The target here is a transcriptional regulator from Corynebacterium matruchotii, possibly just one domain of it, and the binder is a nanobody. Nothing below has been measured in a lab: the structures and the binding outcomes are all computational predictions. Residues are numbered sequentially along each chain as shown.

Target: MSTREWFTNLPGSPSIKWAAETSGVDRDTISRQLKHDQLSAEIVIKLCQALGKSPVDGLVKTGHIVPEDFNGAGIIGALQRATNQQIITEAGRRMENGKTI
Starting nanobody: QVQLQESGGGLVQPGGSLRLSCAASGSISSLNTLGWYRQDPGKGRELVALIISDGRTNYAGSVKGRFTISRDNAKNTVYLEMSSLKPEDTAVYYCNAYKGGIFDPGENFWGQGTQVTVSS

Modelled complex:
Amino acid sequence: MSTREWFTNLPGSPSIKWAAETSGVDRDTISRQLKHDQLSAEIVIKLCQALGKSPVDGLVKTGHIVPEDFNGAGIIGALQRATNQQIITEAGRRMENGKTI
Amino acid sequence: QVQLQESGGGLVQPGGSLRLSCAASGSISSLNTLGWYRQDPGKGRELVALIISDGRTNYAGSVKGRFTISRDNAKNTVYLEMSSLKPEDTAVYYCNAYKGGIFDPGENFWGQGTQVTVSS
């Protein structure tokens, strides 16, 4: 997913004006970054927080964090520590919200 | 797939009040965000109010203190209580729902819009 696609698909498909007001970064800077298919990590985090989206998800989808950054430290470790009930609860939430597990 | 239908728009005098309703065709309890947006002719759609699944709300500065977003999960309905209405609040108001997660690409659902006109 490109950064421009990610921005367009945010909740409510927000304007560059809204993004500037929310992030504190001027509109021209945001426009130039999007023109180059980029957004700084600071902007991504602030937009996610304002919209109730995970900043980690935003950083992954905009290319600031790659899936390999989670190896052994986060996701696998969390799964190894999770109880059966926690796993069942999360699987159920994903099936309700998504088309894949 | 969520279908949204707005109602409650109309003509009102400055200083008046309106309540917009947005009925959803499915459960709203699992949706990440629900919101109201508005659009003037020939302009882009702008955020009015947002309610997040954890209960946090966010308002455009121009409506803060005058508008209140709320939801009723049992009725699958989102509300916008508008008070102290001004002529500049005149717009088509759209209900929005967003469904997504860390492993999902995310999806916006929109209603058809309801006209709010504030004039004497």

In the starting pose, the nanobody uses CDR2, CDR3 and a few framework residues. In CDR2, Leu50 and Ile52 rest against the target's Leu51, Ile52 also touches the target's Gly52, and Arg56 hydrogen-bonds to the backbone of Gln49. In CDR3, Tyr98 lies against Leu10, Pro11 and Lys53 of the target and hydrogen-bonds to Lys53. Asn108 hydrogen-bonds to the backbone of Leu10 and Gly12 and sits against Pro11, while the backbone of Asp104 hydrogen-bonds to Lys61. From the framework, Tyr37 bonds to the backbone of Pro11 and touches Gly12, Leu47 meets Trp18, and Trp110 covers Gly12. This design is the first reference, and each variant below is compared with the reference of the moment.

The first variant puts glycine in place of Leu50 in CDR2. It is thought to leave this binder far less able to bind the target, so the reference stays. Leu50 had been resting on the target's Leu51. With glycine, the model finds no placement it trusts, so there are no new contacts to read. A likely reason is that glycine has no side chain to offer this greasy spot.

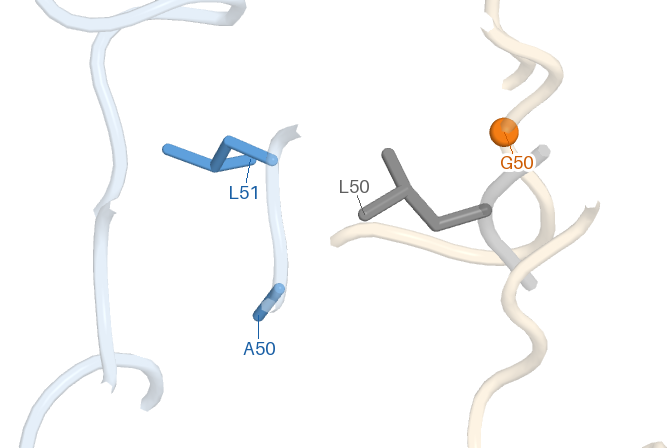
Glycine in place of the binder's Leu50, near target residues Ala50 and Leu51; the old side chain is gray, the new one orange and the target blue. Each close-up shows one of several predicted models, with close polar atoms joined by dashes; the discussion ignores those that don't recur across predictions.

Next, leucine in place of Ile52, also in CDR2. Probably, this swap leaves the binder binding the target less tightly, and the reference is kept. Isoleucine touched both Leu51 and Gly52 of the target; leucine keeps only the Gly52 contact. Thr33 of the binder picks up a hydrogen bond to the backbone of Leu51, which apparently doesn't make up the difference. Both side chains are apolar and equal in size, so the shape of the branching may be what matters.

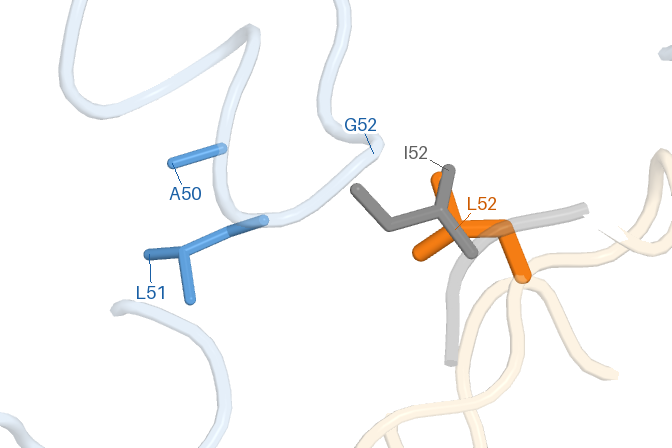
Leucine in place of the binder's Ile52, with target residues Ala50, Leu51 and Gly52.

Back to position 50, this time with aspartate in place of Leu50. Following this swap, the target is expected to be bound far worse than by the reference, which doesn't change. The leucine's contact with the target's Leu51 is the one at stake, and again the model can't settle on a believable pose. Aspartate does have a side chain, but a charged one, and that probably sits poorly against an apolar leucine.

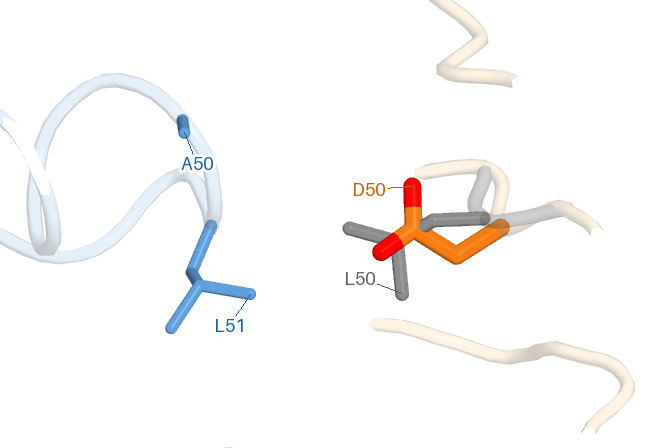
Aspartate in place of the binder's Leu50, laid onto the earlier design's pose, with target residues Ala50 and Leu51.

Now CDR3, with tyrosine in place of Asn108. This variant is thought to leave the binder far less able to bind the target, and the reference carries on as before. Asn108 reaches the backbone of Leu10 and Gly12 with hydrogen bonds and lies against Pro11. No dependable pose comes back for tyrosine. It is much bulkier than asparagine and lacks the amide, so it probably can't fill the same role in the same space.

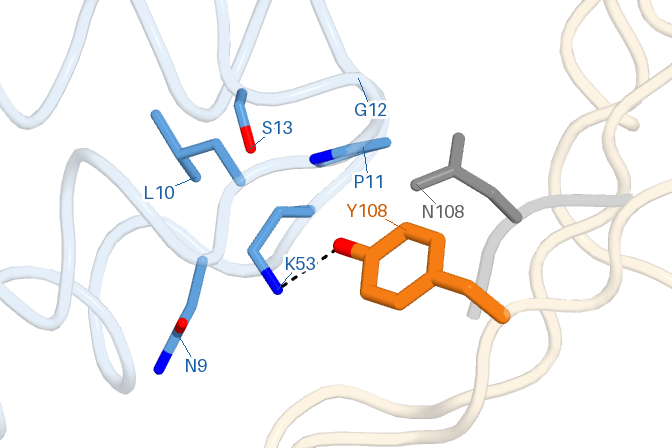
Tyrosine in place of the binder's Asn108, with target residues Asn9, Leu10, Pro11, Gly12, Ser13 and Lys53.

The next variant makes three swaps at once: valine in place of Leu50, asparagine in place of Tyr98 and lysine in place of Asp104. Probably, together they leave the binder binding the target far less tightly, so none is carried forward. At stake are Leu50's contact with Leu51, Tyr98's contacts with Leu10, Pro11 and Lys53, and the bond from Asp104's backbone to Lys61. The model gives no reliable pose. Placing a lysine near the target's Lys61 could add charge repulsion, but the swaps came together, so the blame can't be divided.

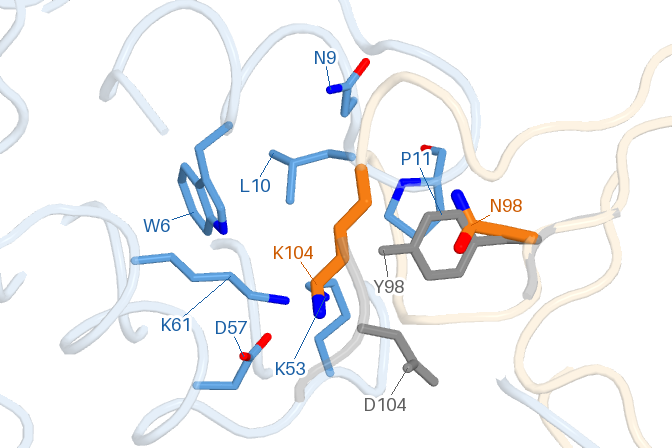
Asparagine in place of the binder's Tyr98 and lysine in place of Asp104, laid onto the earlier design's pose, with target residues Trp6, Asn9, Leu10, Pro11, Lys53, Asp57 and Lys61.

A smaller change at position 108 follows: serine in place of Asn108. With this swap, the target is predicted to be bound far worse than by the reference, which stays put. The same hydrogen bonds to Leu10 and Gly12 and the same contact with Pro11 are in play, and the model loses its confident placement. Serine is polar too, but it is shorter and has no amide, so it probably can't cover both backbone partners.

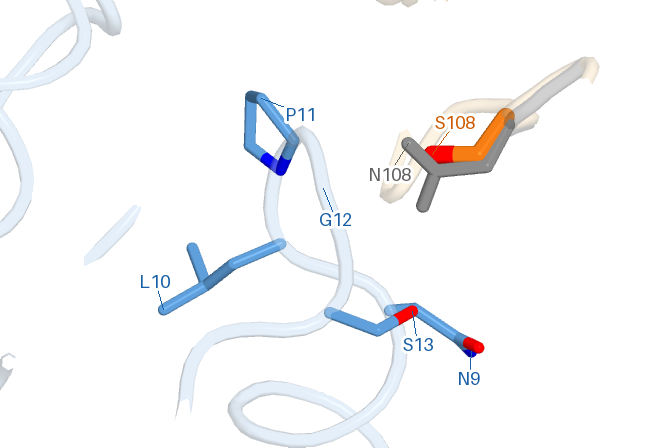
Serine in place of the binder's Asn108, laid onto the earlier design's pose, with target residues Asn9, Leu10, Pro11, Gly12 and Ser13.

At the end of CDR2, the next variant has isoleucine in place of Asn58. It is thought to leave this binder better able to bind the target, and it becomes the new reference. Asn58 only grazed the target's Ala50; Ile58 lies loosely near Gln49, Ala50, Leu51 and Gly52. The whole pose shifts as well: Asn108 gains a hydrogen bond to Ser13, while Leu47 lets go of Trp18 and Ile52 lets go of Leu51. An apolar side chain probably suits the neighborhood of Ala50 and Leu51 better than a polar amide does.

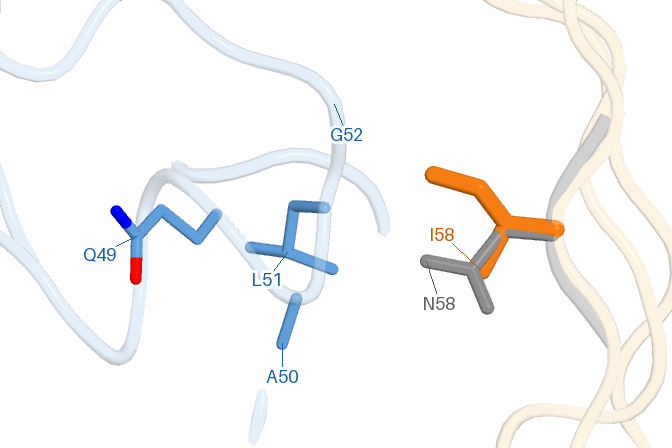
Isoleucine in place of the binder's Asn58, with the old binder laid onto the new pose and target residues Gln49, Ala50, Leu51 and Gly52.

From that reference, three swaps are made together: valine in place of Ile58, threonine in place of Asp104 and leucine in place of Asn108. Probably, the trio leaves the binder binding the target far less tightly, and all three are dropped. Ile58 was near the Gln49 to Gly52 stretch, Asp104's backbone was bonded to Lys61, and Asn108 was bonded to Leu10, Gly12 and Ser13. No trustworthy pose survives. Leucine can't make side-chain hydrogen bonds, which is a plausible contributor, though the bundle doesn't isolate it.

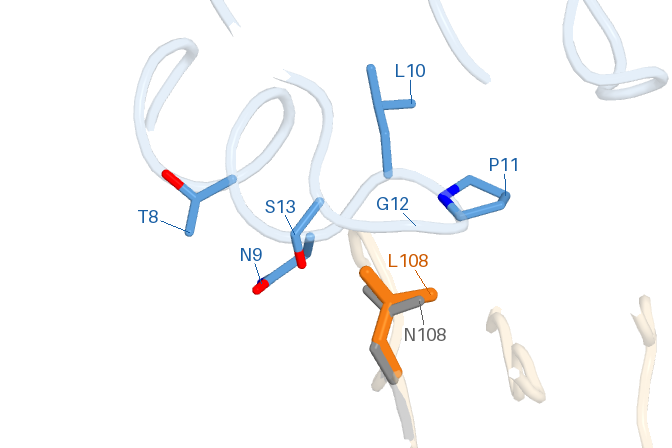
Leucine in place of the binder's Asn108, laid onto the earlier design's pose, with target residues Thr8, Asn9, Leu10, Pro11, Gly12 and Ser13.

Another bundle: phenylalanine in place of Leu50, leucine in place of Ile58 and phenylalanine in place of Asn96. Following these swaps, the target is expected to be bound far worse than by the reference, which remains. Leu50 was on the target's Leu51, Ile58 was close by, and Asn96 was only just within reach of Gly12. The model no longer finds a solid pose. All three newcomers are apolar, so greasiness alone evidently isn't enough; the added bulk of two phenylalanines may be the trouble, but no single swap can be singled out.

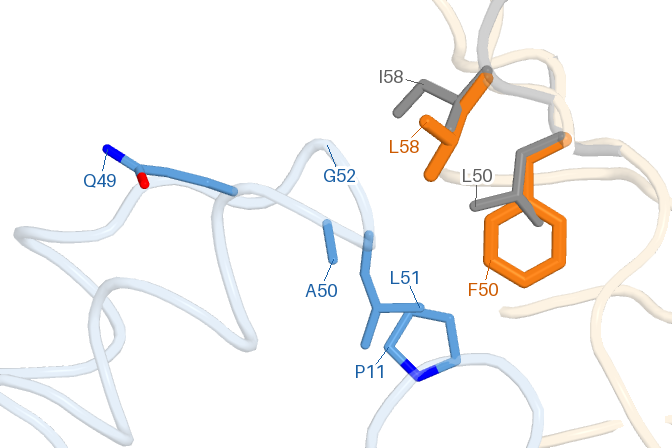
Leucine in place of the binder's Ile58 and phenylalanine in place of Leu50, laid onto the earlier design's pose, with target residues Pro11, Gln49, Ala50, Leu51 and Gly52.

Position 108 again, now with glutamate in place of Asn108. The variant is thought to leave this binder far less able to bind the target, and the reference is unchanged. The asparagine was hydrogen-bonding to the backbone of Leu10 and Gly12 and to Ser13, and touching Pro11. With glutamate, the pose can't be trusted. Glutamate is longer and brings a negative charge where a neutral amide had been, which is probably a poor exchange.

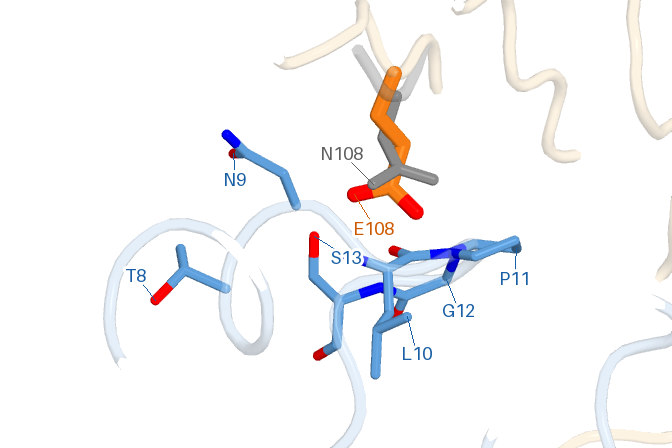
Glutamate in place of the binder's Asn108, laid onto the earlier design's pose, with target residues Thr8, Asn9, Leu10, Pro11, Gly12 and Ser13.

Further along CDR3, aspartate goes in place of Gly100. Probably, this swap leaves the binder binding the target more tightly, and it is carried forward in a new reference. Gly100 had no steady contact with the target. Asp100 forms salt bridges with Lys53 and Lys61, although the target's Asp57, of like charge, is close by. Elsewhere, Ile58 now rests on Leu51 and Pro105 meets Glu5 and Asn9, while Asp104's backbone bond to Lys61 is lost. The likeliest reason is simple charge pairing: a negative side chain between two lysines.

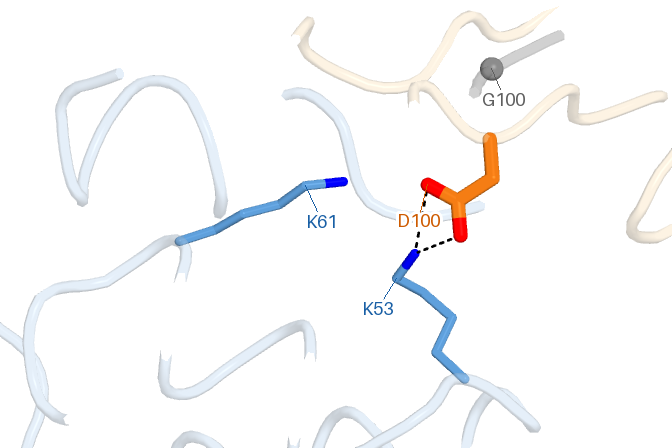
Aspartate in place of the binder's Gly100, with target residues Lys53 and Lys61.

Three neighbors of that residue change next: arginine in place of Lys99, arginine in place of Gly101 and lysine in place of Ile102. Following these swaps, the target is predicted to be bound better than by the reference, so all three are kept in the new one. The contacts don't explain why. Residue 99 has no steady contact before or after, residue 101 keeps its backbone hydrogen bond to Lys61, and residue 102 stays at the edge of Lys61. The gain belongs to the group, with no way to say which swap matters.

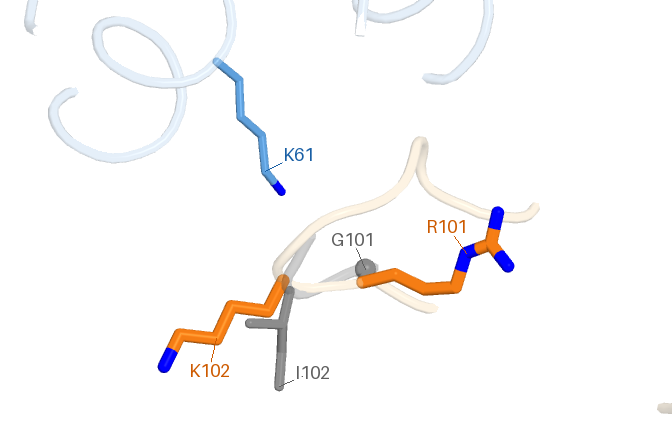
Lysine in place of the binder's Ile102 and arginine in place of Gly101, with target residue Lys61.

Glutamate in place of Asp100 comes next. This variant is thought to leave the binder about as able to bind the target as before, so the reference keeps its aspartate. Glutamate makes the same salt bridges with Lys53 and Lys61 and has the same awkward closeness to Asp57. The two side chains carry the same charge and differ only in length, so the charge is probably what counts here.

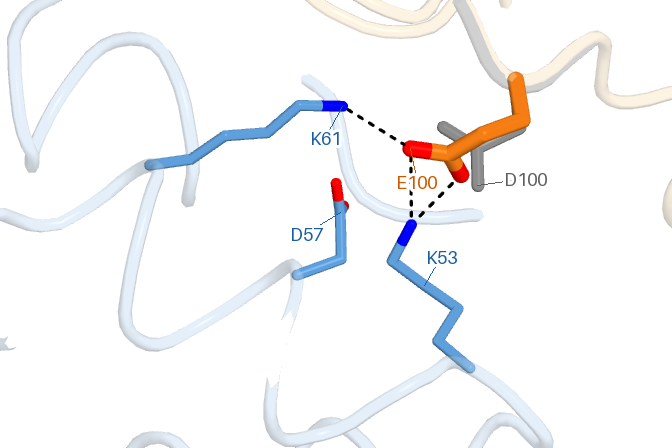
Glutamate in place of the binder's Asp100, with the old binder laid onto the new pose and target residues Lys53, Asp57 and Lys61.

Then leucine in place of Tyr98. Probably, this swap leaves the binder binding the target far less tightly, and the reference holds. In the current pose, Tyr98 hydrogen-bonds to the backbone of Asn9 and to Lys53 while lying against Leu10 and Pro11. The leucine variant has no pose worth relying on. Leucine is apolar but can't make those hydrogen bonds, which is probably why it falls short.

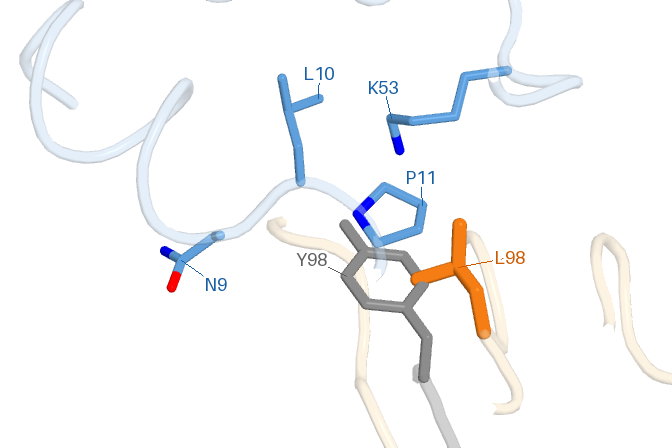
Leucine in place of the binder's Tyr98, with target residues Asn9, Leu10, Pro11 and Lys53.

At position 104, glutamate takes the place of Asp104. Following this swap, the target is expected to be bound about as well as by the reference, which isn't replaced. Both side chains only skim Met1 and Lys61 of the target. With the charge preserved and so little contact to disturb, a neutral result makes sense.

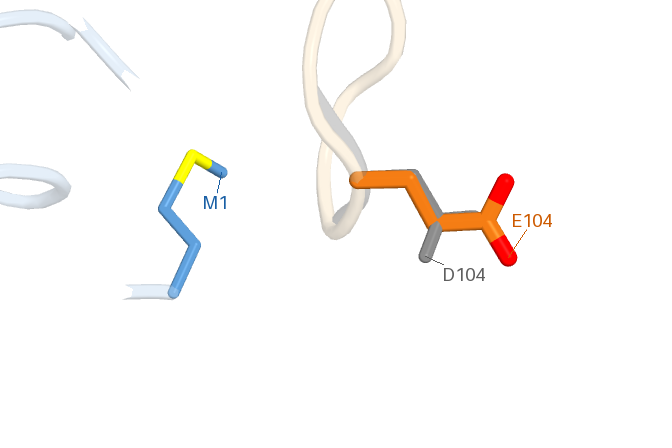
Glutamate in place of the binder's Asp104, with target residue Met1.

Serine in place of Asn108 also gets a second look, now in the improved background. The variant is thought to leave this binder far less able to bind the target, and the reference stands. Asn108 was bonded to the backbone of Leu10 and Gly12 and to Ser13, with Pro11 alongside, and the confident pose disappears once more. The gains made elsewhere don't rescue the shorter side chain, which probably still can't replace the amide.

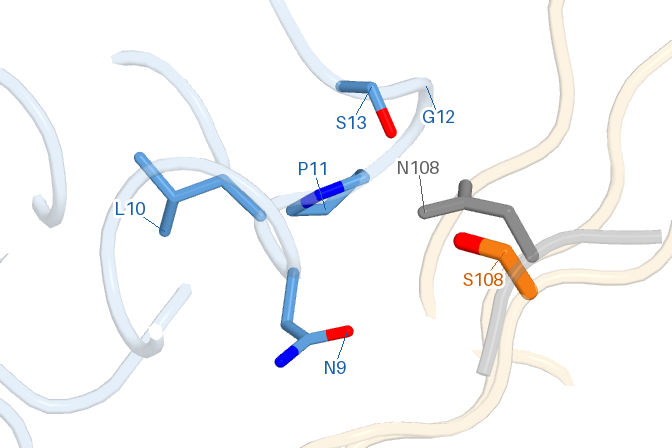
Serine in place of the binder's Asn108, with target residues Asn9, Leu10, Pro11, Gly12 and Ser13.

That leaves the best design as the start plus five swaps: Ile58, Arg99, Asp100, Arg101 and Lys102. It is predicted to bind far better than the starting nanobody, with moderate confidence in the modelled interface.

Final nanobody: QVQLQESGGGLVQPGGSLRLSCAASGSISSLNTLGWYRQDPGKGRELVALIISDGRTIYAGSVKGRFTISRDNAKNTVYLEMSSLKPEDTAVYYCNAYRDRKFDPGENFWGQGTQVTVSS

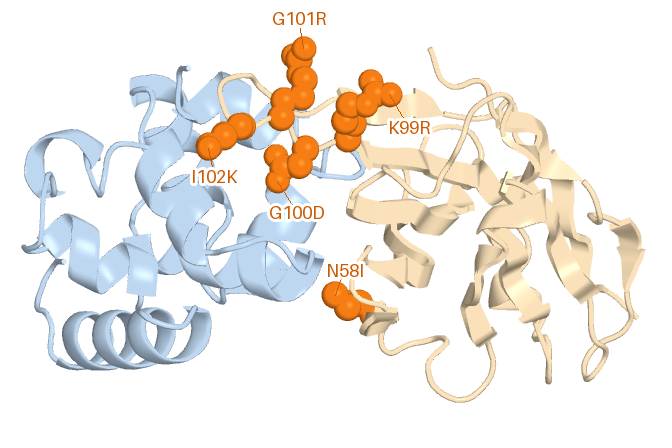
The whole final complex, with the target in pale blue, the binder in pale orange and the side chains that differ from the start as orange spheres.

So what does this target want from a binder, going by the predictions? Around Leu51 and Gly52, they favor apolar side chains from CDR2: leucine at 50, isoleucine at 52 and isoleucine at 58. Avoid glycine or aspartate at 50, and don't assume any greasy residue will do, since leucine at 52 does worse. Valine and phenylalanine at 50, and valine and leucine at 58, appear only in failed bundles, so they remain unsettled.

Along the Asn9 to Ser13 stretch, they favor asparagine at 108, which combines hydrogen bonding with a modest size. Tyrosine, serine and glutamate all do far worse there, and leucine fails as part of a bundle. Tyrosine at 98 does two jobs, lying on Leu10 and Pro11 while bonding to Asn9 and Lys53. Leucine loses out there, and asparagine was only tried alongside other swaps.

Near Lys53 and Lys61, they favor a negative side chain at 100, with aspartate and glutamate about equal. Position 104 accepts either acid; lysine and threonine there were never tested alone. The basic trio at 99, 101 and 102 helps as a set, for reasons the contacts don't reveal, so it's best kept together until someone tests the swaps one by one.